The nanobody studied here covers a surface of the FeoA domain protein from Alienimonas that is formed by a short helix, several strands and the loops between them. The surface mixes hydrophobic side chains with charged groups and exposed backbone.

Target sequence: MPLAPVSAPGDSDHVPCPTAQALADGTLIPLDLLRTGESGTVAEILGDAPAVHRLEELGLRIGAAVSVLREGPPALLALGSQRFCFRPDSGTMVLVALAPA

Starting nanobody, numbered sequentially rather than by an antibody scheme: EVQLVESGGGLVQAGGSLRLSCAASGSISRFVFRRWYRQAPGKQRELVASIYNEEYIRYVDSVKGRFTISRDNAENTLYLQMNSLKPEDTAVYYCWDFVLSDRGEFYWGQGTQVTVSS

A model of the two together, with the target as the first chain:
Amino acid sequence: MPLAPVSAPGDSDHVPCPTAQALADGTLIPLDLLRTGESGTVAEILGDAPAVHRLEELGLRIGAAVSVLREGPPALLALGSQRFCFRPDSGTMVLVALAPA
Amino acid sequence: EVQLVESGGGLVQAGGSLRLSCAASGSISRFVFRRWYRQAPGKQRELVASIYNEEYIRYVDSVKGRFTISRDNAENTLYLQMNSLKPEDTAVYYCWDFVLSDRGEFYWGQGTQVTVSS
């Protein structure tokens, strides 16, 4: 079930600064936009609890190492010895801290 | 609060072009991860294109080479340039924003109809 639009407090009450700053600075990248050959560590998983739970059951959890074998959509990901196809969902967001090149 | 309004849809002959716009109200443009989706009659809504910044752009295979996603941060506007349109591209097109506020929020526009006649 997709998240409904939510009225947030005005723009002066923006997100907590570490994650928002990291996204703005390009330190965190959405998983669905990583390129072939990029890897990193899952830093945040946002969305409805049931949707987040489903991702965690696949192995996409905070702290997991992920590599992109083929960019998507759907992306072919490696998590340890497992591989699976990842298709972005409109109700969740997986943010990755990229490993240095 | 973010409100998204799509425009630029219409009726076009196969092979033609359209440019869709999505105006976003709000000041959180630097934190916005944006996508275009489309929904054809009787089908589920599907991803078309995604953009994070100038370096991170993705398209579904069916539109690669024909569609270009872009954004104008000064005007908080997302664009989809659609060239070489096919009848299969007929759908309602929606913009979608992810805005990282206190808890991460997802927004949808109301949609704009694109009809491609053969």

Every structure and every verdict on binding comes from computation, not measurement. Each mutant is built on and compared with the reference, the best design so far.

The first mutant combines F31Y, R58I and F106L, and predicted affinity decreases sharply. In the reference, Phe31 of CDR1 touches the target helix, Arg58 of CDR2 pairs with target Glu71 and hydrogen-bonds to the backbone, and Phe106 of CDR3 rests mainly on target Gly91 to Met93. The mutant cannot be docked reliably, so the cause is unresolved.

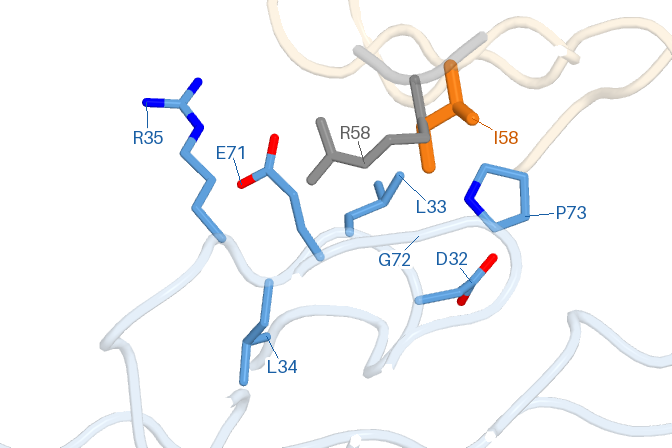
R58I near target Leu33, Leu34 and Glu71, with the old side chain gray, the new one orange and target residues blue. The close-ups each come from a single predicted structure, whose polar contacts are dashed; the text goes by what most predictions agree on, which may be fewer bonds.

R30S with Y56R is predicted to be helpful. Position 30 makes no lasting contact in either form. In CDR2, Arg56 preserves the tyrosine's packing against target Ile29, Leu33 and Arg35, adding a hydrogen bond to the Leu33 backbone and a salt bridge to Glu38. These additions probably outweigh the nearby positive charge of target Arg35. Both mutations are carried forward.

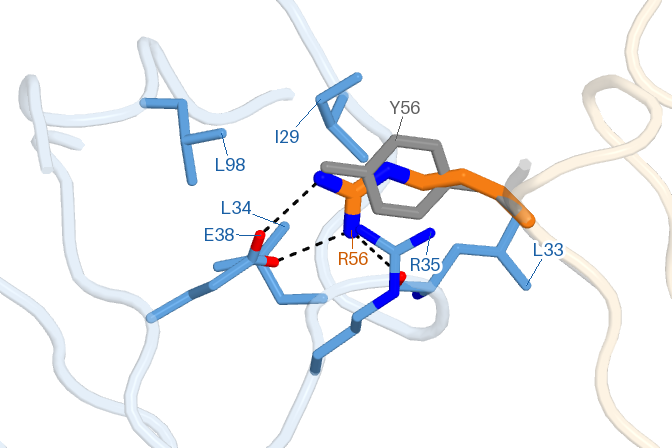
Y56R among target Ile29, Leu33, Arg35 and Glu38.

For E55D and W96Y, the predicted effect is negative. Asp55 retains a backbone hydrogen bond to target Arg35, and Tyr96 in CDR3 still touches and bonds to target Ser90. However, the nanobody shifts, and its own Arg35 loses a bond to the backbone of target Asp89. The smaller ring may support the original position less well, although neither mutation is tested alone.

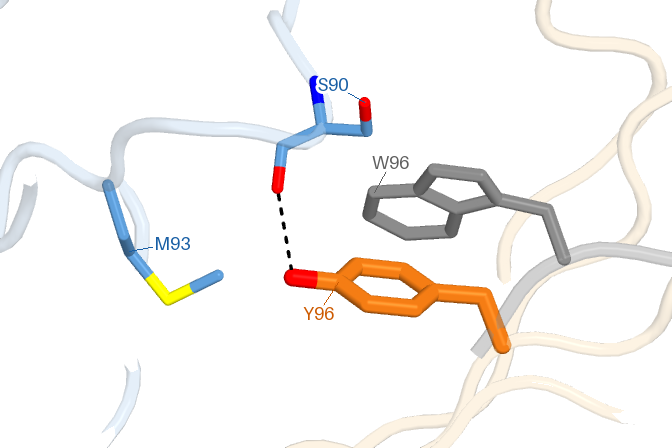
W96Y beside target Ser90 and Met93.

Y52F alone increases predicted affinity and enters the reference. This CDR2 ring gives up a hydrogen bond to the backbone of target Leu23 but stays against Leu23, Ile29, Pro30 and Leu33, while nanobody Phe106 gains contact with target Gly47. In so hydrophobic a patch, burying the hydroxyl may cost more than its bond repays.

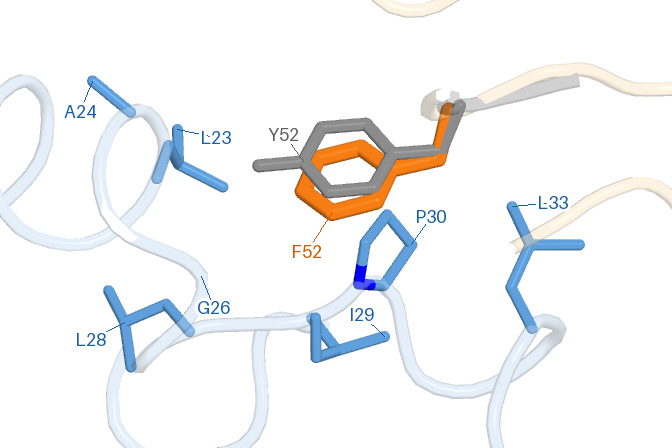
Y52F against target Leu23, Ile29, Pro30 and Leu33.

With S30V and R56E, predicted affinity is much lower. Position 30 remains out of contact. Glu56 pairs with target Arg35, but arginine's packing, backbone bond and bridge to target Glu38 disappear. The nanobody also moves, breaking polar contacts made by its Arg35, Glu55 and Arg58. One new charge pair apparently cannot replace this network, particularly with acidic Glu38 nearby.

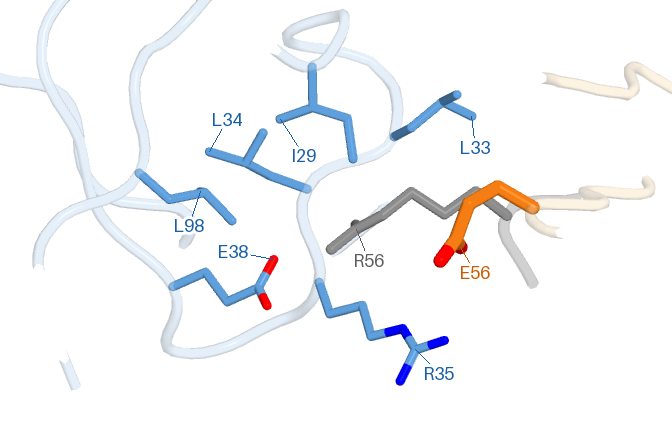
R56E near target Arg35 and Glu38.

The pair S30T and D102N is predicted to be harmless but brings no gain, and the reference stands. Neither the CDR1 nor the CDR3 position engages the target consistently, before or after.

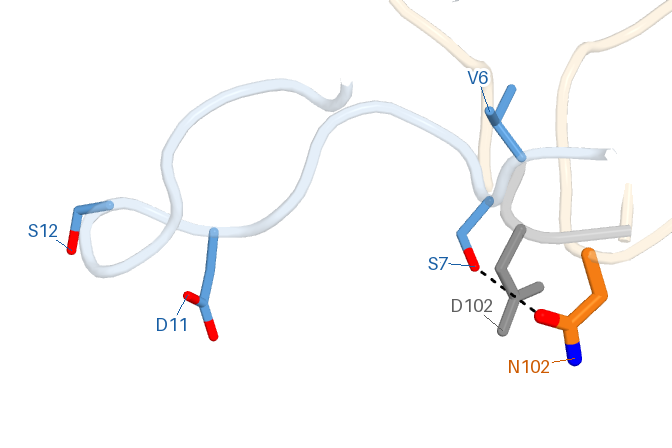
D102N with target Val6, Ser7, Asp11 and Ser12.

Predicted affinity decreases when E55G and I57T are introduced in CDR2. The backbone bond from position 55 to target Arg35 is lost and the nanobody shifts, while position 57 has no stable contact in either form. Glycine can still form backbone bonds, so its flexibility may be the problem, though Thr57 could also alter the loop.

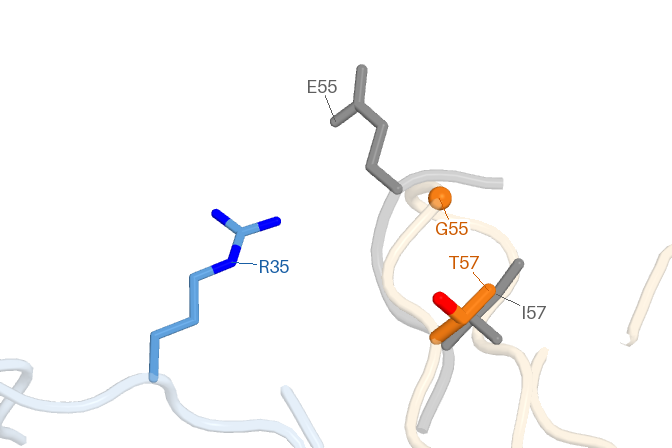
E55G and I57T with target Arg35.

R103H, in CDR3, leaves predicted affinity essentially unchanged and is not retained. Arginine has no persistent partner here, and histidine only grazes target Leu46. Nanobody Phe106 loses contact with target Gly47 at no evident cost.

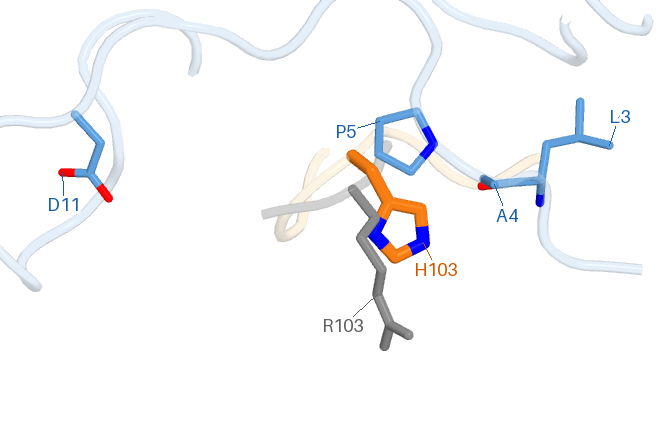
R103H with target Leu3, Ala4, Pro5 and Asp11.

Together, R35Y, I51N and F52N are predicted to be very harmful. In CDR1, Tyr35 trades a salt bridge with target Asp32 for a neutral hydrogen bond and packing, and no longer bonds to Asp89. Asn51 loses a marginal contact with target Leu33, and Asn52 keeps only Leu33 of its four hydrophobic partners. The binding position shifts. Both the lost charge pair and the uncovered hydrophobic patch are plausible causes.

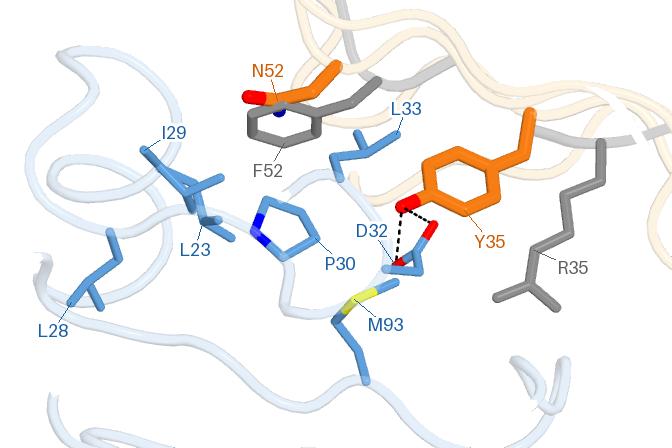
R35Y and F52N near target Leu23, Ile29, Pro30, Asp32 and Leu33.

The predicted effect of F33V with S101T is positive, and this mutant becomes the reference. Val33 in CDR1 still meets target Pro30 and Met93 but has less contact with Leu33 and none with Asp32. Position 101 stays clear of the target. Fewer contacts do not readily explain a gain, although removing a bulky ring might relieve crowding near Asp32.

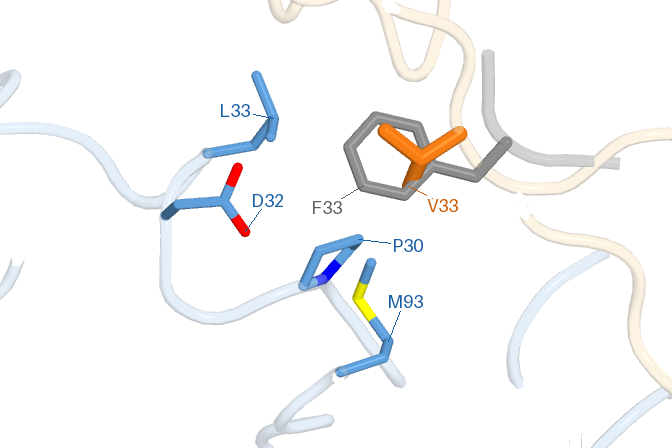
F33V beside target Pro30, Asp32, Leu33 and Met93.

Combining F31I, E55D and F106Y gives higher predicted affinity, and all three are kept. Position 31 now lacks regular contact with either side chain, and Asp55 preserves its backbone bond. Tyr106 leaves target Gly47, Thr92 and Met93, stays on Gly91 and hydrogen-bonds to Asp48. Nanobody Trp96 reaches target Met93, and Arg103 forms a backbone-to-backbone bond with target Gly47. A hydroxyl suited to the acidic loop is a likely contributor, but its share is not isolated.

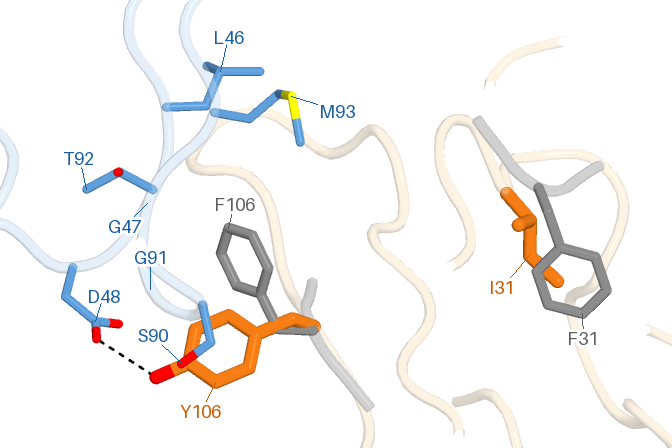
F106Y and F31I, with target Gly47, Asp48, Gly91 and Met93.

R56K plus L100N produces a large decrease in predicted affinity. Lys56 maintains the bridge to target Glu38 but loses the backbone bond and the packing on target Leu33 and Arg35. In CDR3, Asn100 still touches Thr19 and Leu23 of the target helix but releases Ala20. Charge alone may be insufficient at position 56, and a polar amide may suit the helix poorly.

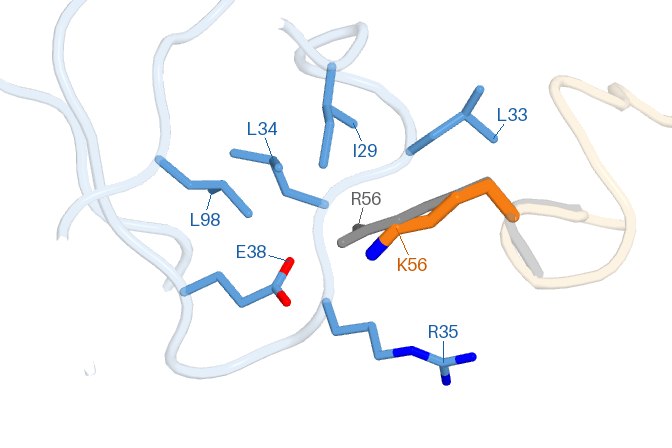
R56K near target Ile29, Leu33, Arg35 and Glu38.

The mutant carrying Y59Q, F98Y and L100Y has lower predicted affinity. Position 59 still only brushes target Pro73, and Tyr98 keeps the phenylalanine's contacts with target Leu46 and Met93. Tyr100 additionally reaches target Cys17 and Leu46 and bonds to Glu44. Yet the bonds from CDR3 to target Gly47 and Asp48 disappear, suggesting that the added bulk disturbs the loop's fit.

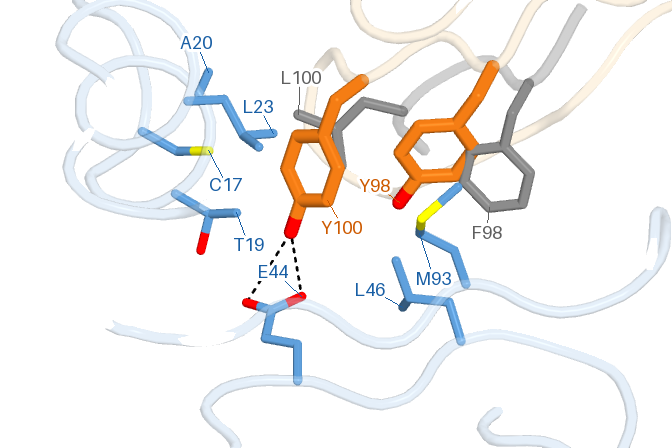
L100Y and F98Y near target Thr19, Leu23, Glu44, Leu46 and Met93.

N53S, D102T and R103T have a neutral predicted effect and are not adopted. Position 53 remains uninvolved, and position 102 stays at the edge of target Leu46. Thr103 preserves the bond to target Gly47, as expected for an interaction between backbones.

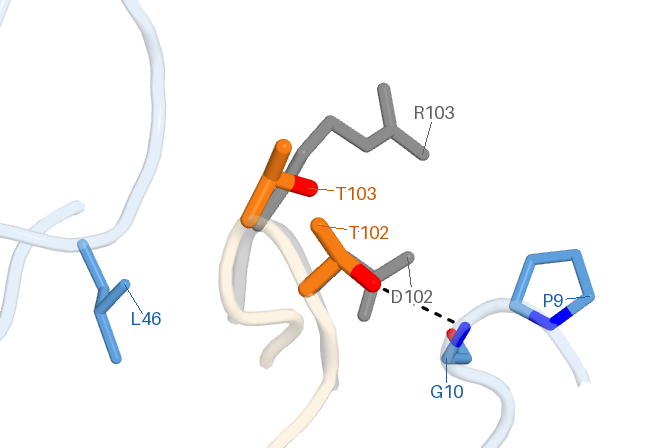
R103T and D102T with target Pro9, Gly10 and Leu46.

R58M is predicted to be harmless, and the reference is unchanged. Methionine touches target Pro73 but gives up the Glu71 salt bridge and the bonds to the backbone of target Asp32, Leu33 and Leu34. These contacts may yield little net benefit once the cost of stripping water from arginine is paid. Their loss alone is thus unlikely to explain the first mutant.

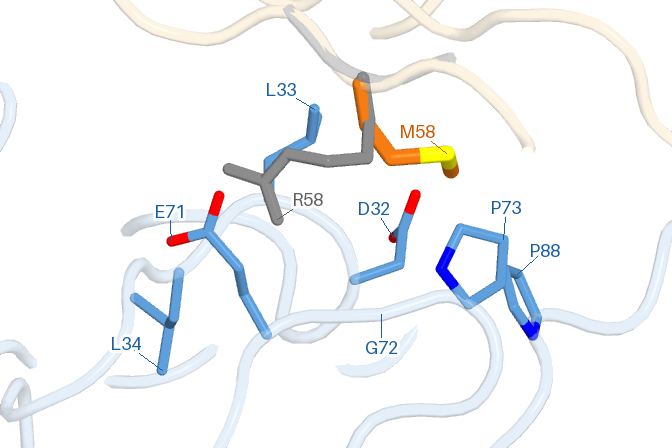
R58M near target Leu33, Glu71 and Pro73.

With V33I, S50Q and Y106R, predicted affinity decreases. Ile33 keeps target Pro30 and Met93 but loses Leu33, which Val33 touches in the current reference and Gln50 of CDR2 now packs against. Arg106 forms a salt bridge to target Asp48 in place of tyrosine's hydrogen bond and packing there, and nanobody Trp96 leaves target Met93. The larger residues at 33 and 50 may crowd the interface, or the ring at 106 may be missed.

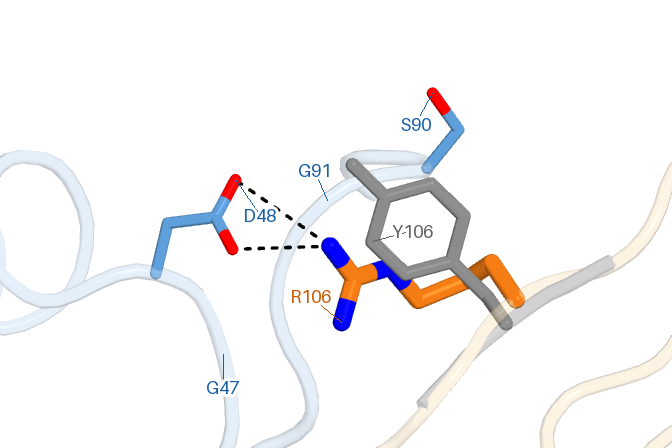
Y106R beside target Gly47, Asp48 and Gly91.

The best design carries R30S, F31I, F33V, Y52F, E55D, Y56R, S101T and F106Y. Its interface is modelled with confidence, and its predicted affinity is far higher than at the start.

Final sequence: EVQLVESGGGLVQAGGSLRLSCAASGSISSIVVRRWYRQAPGKQRELVASIFNEDRIRYVDSVKGRFTISRDNAENTLYLQMNSLKPEDTAVYYCWDFVLTDRGEYYWGQGTQVTVSS

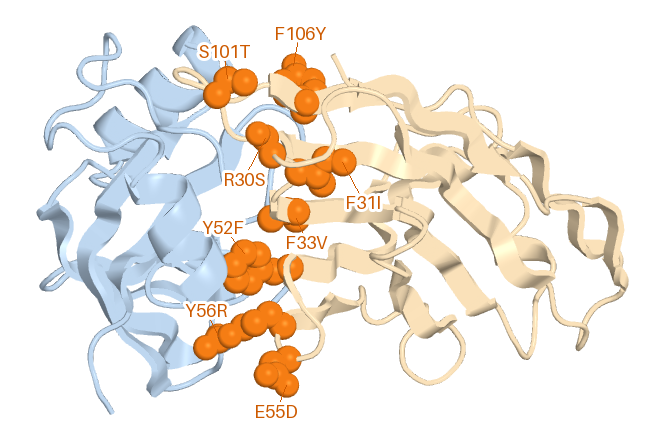
The final complex, with the target pale blue, the nanobody pale orange and side chains that differ from the start as orange spheres.

For this target, the predictions favor a hydrophobic center bordered by well-placed polar groups. The clearest preference is for nanobody Phe52, without a hydroxyl, over target Leu23, Ile29 and Pro30. Evidence from combined mutations also supports a small Val33 against target Pro30 and Met93, Trp96 and Phe98 around Met93, and Leu100 on the helix. At the border, it supports nanobody Arg35 facing target Asp32, Arg56 reaching Glu38 and the Leu33 backbone, and Tyr106 bonding to Asp48.

Nanobody positions 58, 102 and 103 tolerate some substitution. The predictions argue against combinations that place asparagine at 52 or 100, glutamate or lysine at 56, glycine at 55 or extra bulk at 98 and 100, even where a new hydrogen bond or salt bridge appears.